Designing a minibinder against a bacterial DUF4065 domain

A tryptophan at the start of a helix is the landmark of this site on a bacterial DUF4065 domain-containing protein, here the target of a 91-residue minibinder.

Target sequence: MVKLKYLLRYFTLKYPYKSELSKARLTKMVYLADWFSAKRDGKQITKIDWYFDHYGPFVTDVYEEAKKDKKLEIKHEWTAFGTPKETIYLKNDDDDDIVYKITRQEQRILDQVINETKFLNWSEFIDYVYNTYPIRTQDRYNFLNLIQLAKNDEE

Starting binder: MPVKFASVKIYKKDGYLIFDLTFPQGYSLEVARPASPIFDEEFQASFFLEFIFQIIDDINFEDDSKDAEEALEKIAKALEKYGFEVIIKKK

Predicted structure:
């Protein structure tokens, strides 16, 4: 199973719109990867215990991993409208072993996440996440058993 | 007309995280959400402030409002769609 750090490195390497990768967007993209993996392969890629907060899946794991990974950098930036943001970047992307540490099956899932979300603005992206089966069907303020939910969605 | 952000005050009240956003011309938005009991308050504030700002940026990007009041009403409506409680205030 791929560790969370390699998944974040993959997204920061391959996502085409680098400045969009806020901690909030990355957290939701990791959720989608785990959800898609649960549906396709019956297991999560990460070991994250996803929590259904008031507004969907929410965990601290992604930001905590980004802070400690020496290959990643968190930049404090400003938008054109003067709002602050924290954006997660890959510091050094010439290390080919980042890609080779992710299995081909996991890579297809991560590419699917990128391809299905890369053209969505924030509102469209959040709507996409909120329309996933776990968020449509489960009660707020509970942990999500994505593996069991994937079985229910298929049936 | 896009609105420029000026400042924010964040505090907790009655189980809610409150984000008091100030804009030029004396307007503010009071944006509230329930505080999560299981996550660090500083992290929650940072995460949801980022969520709020990204909604504001989306609205500003394609905004065709005639004035700041109309733009702020669109922002409030967008935030309410995602379960935030929003009050527009004029100082």
């Amino acid at each position: 199973m791929v560790k969370l750090k390699y998944l974040l490195r993959y997204f920061t390497l391959k996502y085409p719109y680098k400045s969009e990768l806020s901690k909030a967007r990355l957290t939701k993209m990791v959720y989608l990867a785990d959800w898609f993996s649960a549906k396709r392969d019956g297991k999560q890629i990460t070991k994250i215990d996803w929590y259904f907060d008031h507004y969907g899946p929410f965990v601290t794991d992604v930001y905590e991993e980004a802070k400690k990974d020496k290959k990643l950098e968190i930049k404090h930036e400003w938008t054109a409208f003067g709002t602050p943001k924290e954006t997660i970047y890959l510091k050094n992307d010439d290390d080919d072993d980042i890609v080779y540490k992710i299995t081909r099956q996991e890579q297809r899932i991560l590419d699917q996440v990128i391809n299905e979300t890369k053209f969505l603005n924030w509102s469209e992206f959040i709507d996409y996440v909120y329309n996933t089966y776990p968020i449509r069907t489960q009660d707020r303020y509970n942990f999500l058993n994505l593996i069991q939910l994937a079985k229910n969605d298929e049936e | 007309m896009p609105v420029k952000f000026a400042s924010v005050k964040i505090y907790k009240k009655d189980g809610y995280l409150i984000f008091d956003l100030t804009f030029p011309q004396g307007y503010s938005l009071e944006v509230a959400r329930p505080a999560s009991p299981i996550f660090d308050e500083e992290f929650q504030a940072s995460f949801f402030l980022e969520f709020i700002f990204q909604i504001i940026d989306d609205i500003n990007f394609e905004d065709d409002s005639k004035d700041a009041e109309e733009a702020l009403e669109k922002i409030a409506k967008a935030l309410e769609k995602y379960g935030f409680e929003v009050i527009i205030k004029k100082k």

That tryptophan is the target's W122. The binder lays its first helix across the site, with the preceding loop and its second helix also making contact. Every structure, and every gain, loss or tie below, is computed rather than measured.

Step 1. F53N and D58I, both in the binder's first helix, bring a large predicted loss. N53 trades packing on the target's P84 for a backbone hydrogen bond. D58 hydrogen-bonds to the target's S123 side chain and the backbone of W122 and S123, which isoleucine cannot do. A carboxylate suits the free amides at a helix start, so losing it is the likelier cause.

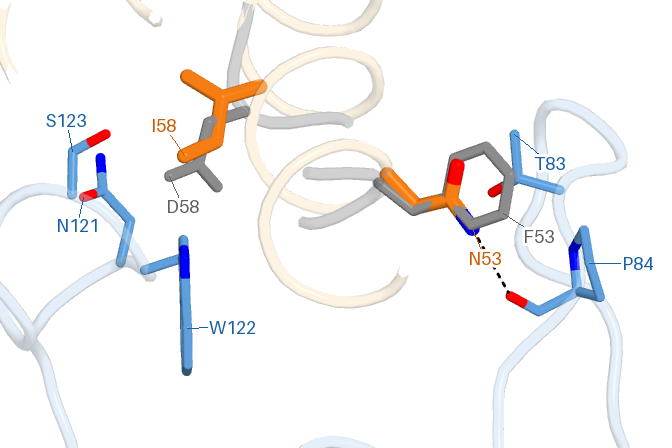
Binder changes D58I and F53N beside target T83, P84 and N121 to S123, with old side chains gray, new ones orange and target residues blue. Only one of the repeated predictions is pictured each time, with dashes for its possible hydrogen bonds; the text counts only contacts that most of the models share.

Step 2. F53L with F84M is predicted to be tolerated, and the starting design remains the current lead. Leucine covers the target's T83 and P84 as phenylalanine does, suggesting that no ring is needed. Binder loop position 84 makes no lasting contact with either side chain.

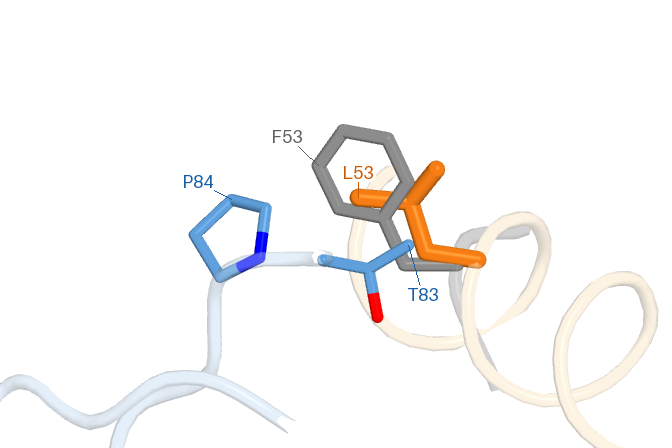
F53L beside target T83 and P84.

Step 3. R33A and F48E rank higher and become the current lead. In the binder's third strand, A33 gives up a salt bridge to the target's D53 and rests on H54. In the first helix, E48 leaves the target's F58, keeps Y55 and hydrogen-bonds to H54. Binder P37 also reaches the target's Y141. Neither change can be credited alone.

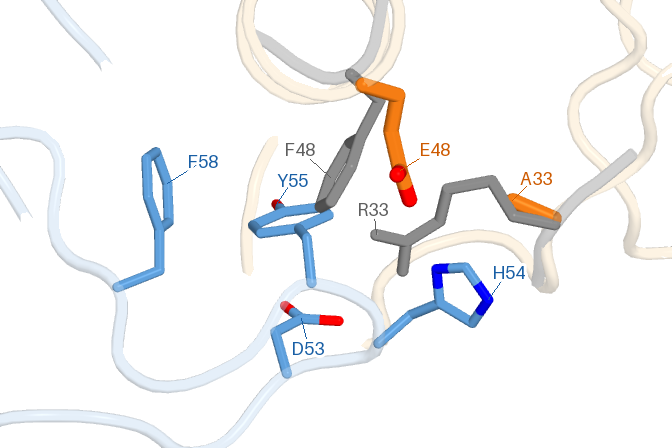
F48E and R33A beside target D53, H54, Y55 and F58.

Step 4. S36N with Q54E comes out behind in the prediction. Binder loop residue 36 still hydrogen-bonds to the target's D53, and helix residue 54 still lies against W122. Packing on the target's Y141, Y55 and Y63 thins elsewhere, but the changed residues' own contacts offer no explanation.

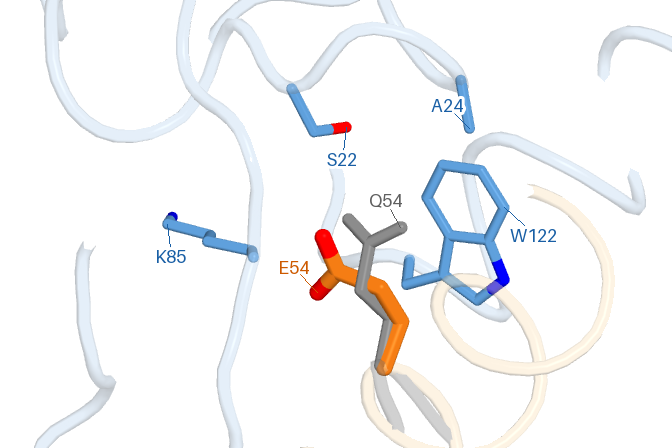
Q54E beside target S22, A24, K85 and W122.

Step 5. E48A and D57G leave the prediction essentially level, so the current lead stays. A48 keeps the target's Y55 but loses the bond to H54. G57, in the first helix, gives up hydrogen bonds to the target's T79 and T83 and only grazes F81. These polar contacts appear dispensable.

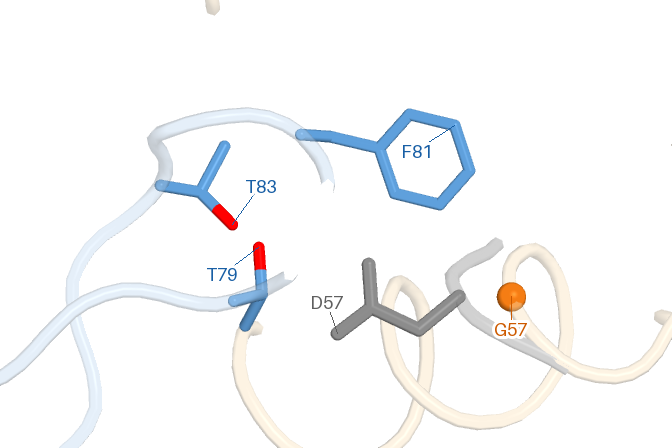
D57G beside target T79, F81 and T83.

Step 6. With F53W and D57S, the design is expected to be a weaker binder. W53 holds the target's T83 but loses P84, while S57 touches only F81. Since glycine is tolerated at binder position 57, the bulky indole is the more plausible culprit.

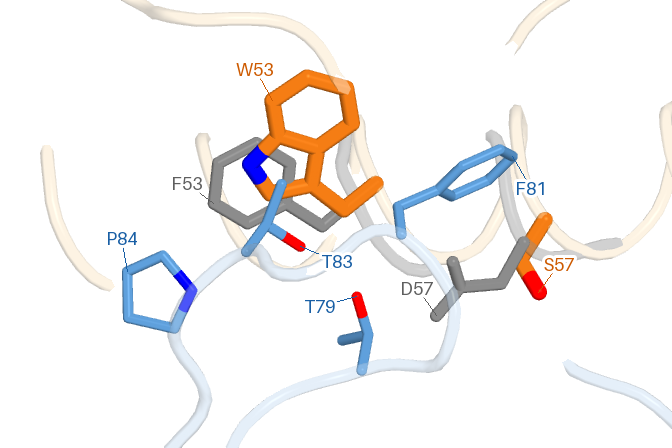
D57S and F53W beside target T79, F81, T83 and P84.

Step 7. S46G and I55V, both in the first helix, rank about even with the current lead and are not kept. Glycine drops a hydrogen bond to the target's K23, and the shorter valine only brushes W122 and S123. Neither original contact seems to bear much load.

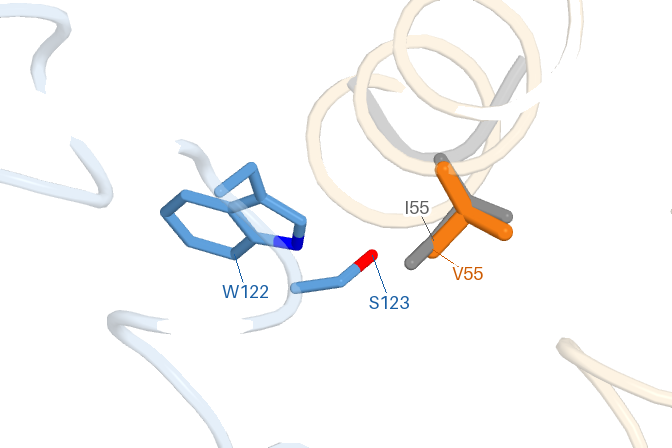
I55V beside target W122 and S123.

Step 8. E50S with F51E is predicted to be severely damaging. Binder E50, in the first helix, pairs with the target's K23 and hydrogen-bonds to the backbone of A24 and E86; serine is too short to do the same. E51 finds a salt bridge to the target's K28, but replaces a ring packed on W122 and I126 with a charge. Either loss could be responsible.

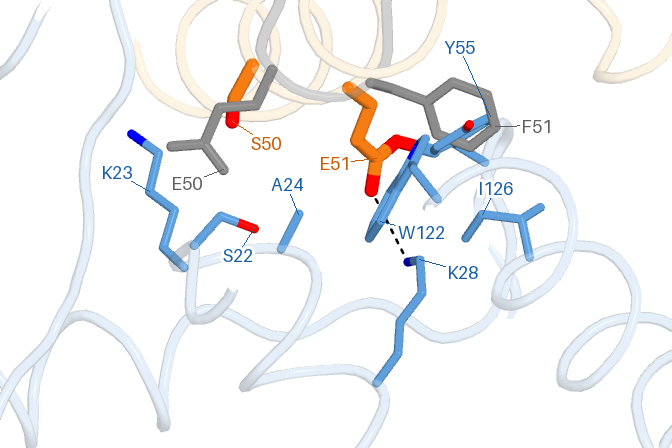
F51E and E50S beside target S22 to A24, K28, Y55, W122 and I126.

Step 9. I38V and E48V give neither a predicted gain nor a loss, and the current lead stands. In the binder's loop, V38 keeps the target's Y51 but no longer reaches F143. V48 packs on the target's Y55 without bonding to H54, again suggesting that this bond is optional.

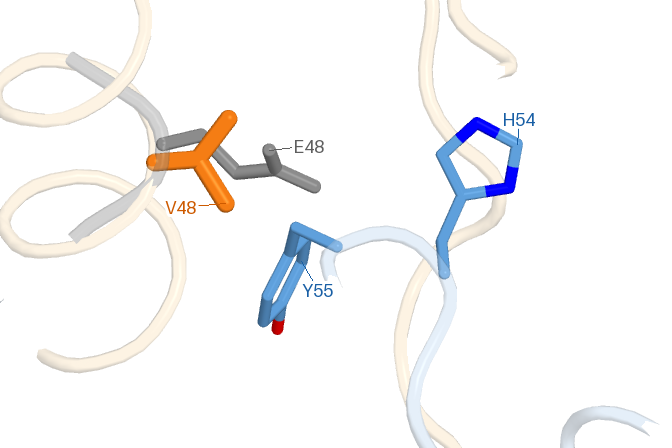
E48V beside target H54 and Y55.

Step 10. The loop changes I38W and F39I rank lower. W38, though larger, meets only the target's Y51. Binder F39 spans the target's Y51, F58, V59 and T60, whereas I39 retains just F58. A flat ring may fit this aromatic patch better than a branched chain.

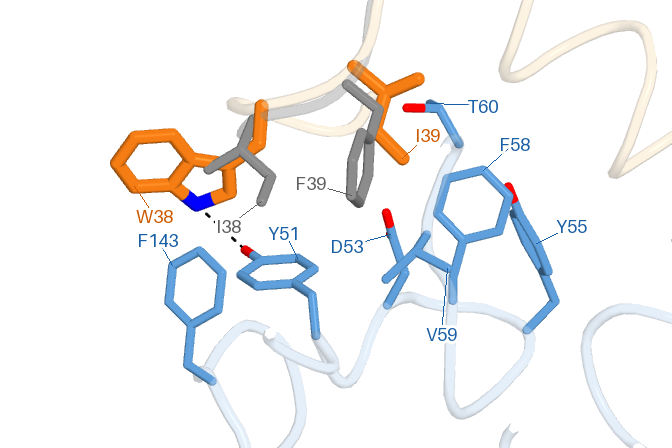
F39I and I38W beside target Y51, F58, V59, T60 and F143.

Step 11. E50D with N60Q is a predicted loss. Binder Q60 lies on the target's F81 just as asparagine does. D50 preserves the salt bridge to the target's K23 but loses the backbone bonds to A24 and E86. Charge alone is apparently insufficient without glutamate's reach.

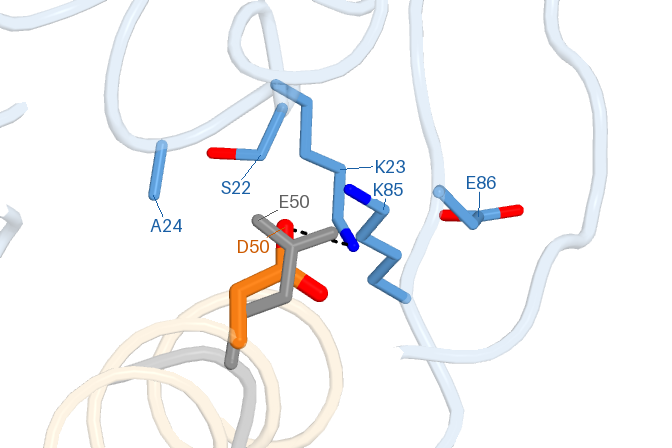
E50D beside target S22 to A24, K85 and E86.

Step 12. F53Y and F84V come out behind in the prediction. Y53 keeps the target's T83 and P84, and V84 adds Y55 to its contact with H54. The trouble may lie elsewhere: binder E48 sits near the like-charged target D53, and binder P34, S36 and P37 lose contacts.

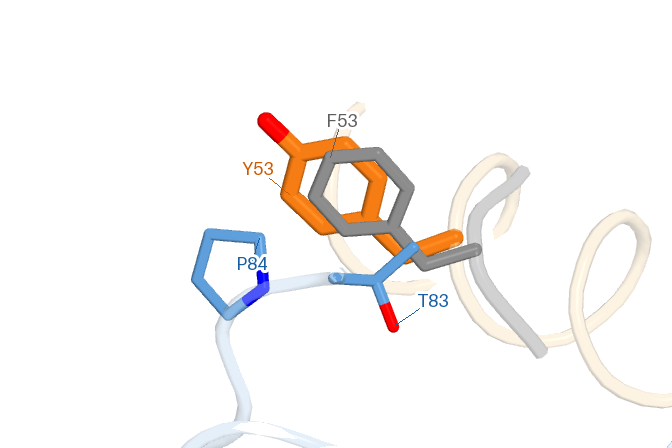
F53Y beside target T83 and P84.

Step 13. F39H with G83D is predicted to be advantageous, and this design takes over as the current lead. H39 lets go of the target's V59 and T60 but keeps a ring on Y51 and F58 and adds a hydrogen bond to D53. D83, just after the binder's second helix, retains a backbone bond to the target's H54 and gains a salt bridge to R140. Both polar additions may contribute.

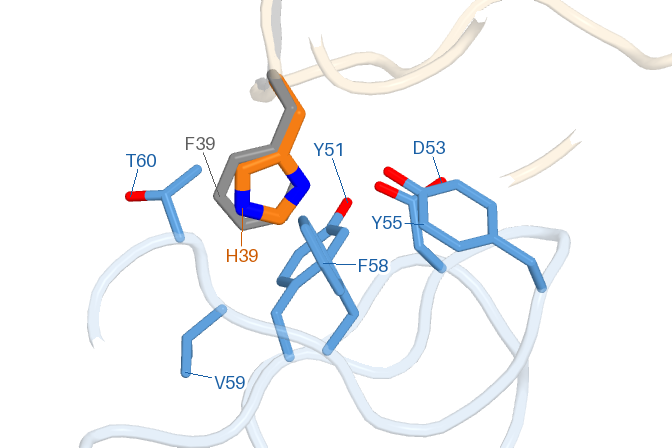
F39H beside target Y51, D53, Y55 and F58 to T60.

Step 14. A33L and D58T rank far lower. L33 rests on the target's H54 as alanine does, although binder P34 and E48 lose contacts there. T58 scarcely reaches the target's N121, W122 and S123, and the aspartate's hydrogen bonds vanish. As in step 1, uncapping that helix probably explains much of the drop.

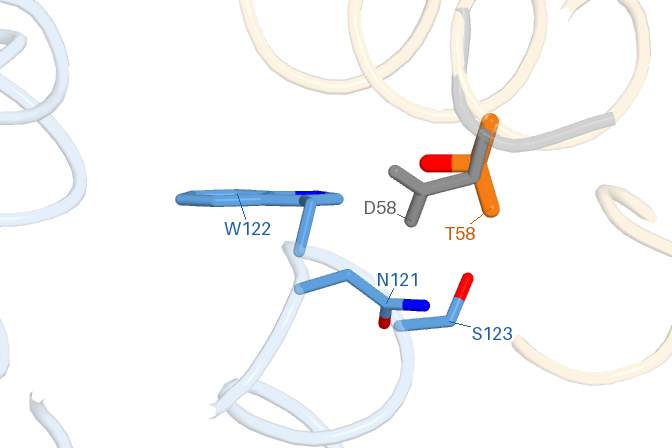
D58T beside target N121, W122 and S123.

Step 15. With H39N and E50R, a much weaker binder is expected. N39 hydrogen-bonds to the target's D53 and Y55 but loses Y51. R50 abandons the target's K23 and the backbone of A24 and E86, bonding instead to the P84 backbone. A positive charge between the target's K23 and K85 is likely a poor match.

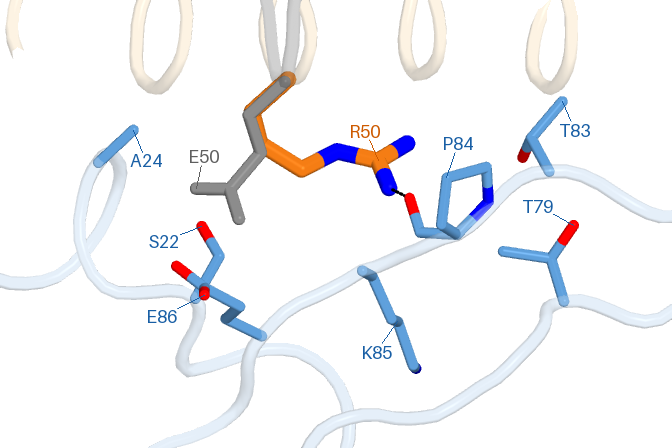
E50R beside target S22, A24, P84, K85 and E86.

Step 16. F5L and F53S come out ahead in the prediction and are kept. Near the binder's N terminus, F5 only skims the target's G82 to P84, whereas L5 packs on T83 and forms a main-chain hydrogen bond with F81. S53 keeps the target's T83, binder L49 takes over P84, and binder K4 settles on F81 and G82. The smaller side chains may together let this segment approach the target's strand.

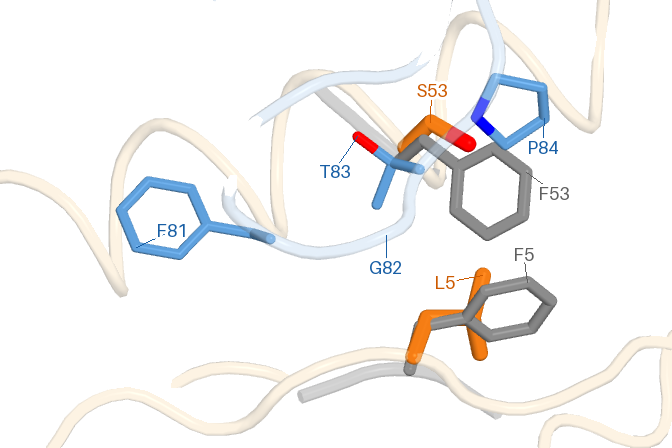
F5L and F53S beside target F81 to P84.

This last design is the best overall. It carries F5L, R33A, F39H, F48E, F53S and G83D, and ranks far higher than the start, with a confidently predicted interface.

Final binder: MPVKLASVKIYKKDGYLIFDLTFPQGYSLEVAAPASPIHDEEFQASFELEFISQIIDDINFEDDSKDAEEALEKIAKALEKYDFEVIIKKK

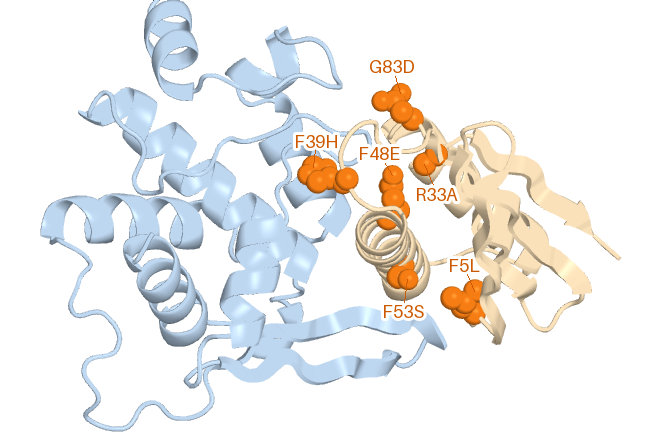
The final complex, with the target pale blue, the binder pale orange and side chains that differ from the start as orange spheres.

The predictions favor two acidic anchors on the binder's first helix: glutamate at 50, reaching the target's K23 and nearby backbone, and aspartate at 58, capping the helix that begins at W122. Every design replacing either ranks lower, though always with a second change present. Between them, the predictions support keeping binder F51 against the target's W122 and I126. Binder Y82 also meets that helix but is never varied.

Around these anchors, the favored designs have a ring at binder 39 on the target's Y51 and F58, with histidine also reaching D53, and an aspartate at binder 83 facing R140. Smaller side chains at binder 5 and 53, introduced together, suit the target's F81 to P84 stretch, while binder 46, 48, 55 and 57 tolerate trimming. The predictions argue against shortening or reversing the charge at binder 50, removing the carboxylate at 58 and, more tentatively, placing a charge at 51 or a ring larger than phenylalanine at 53.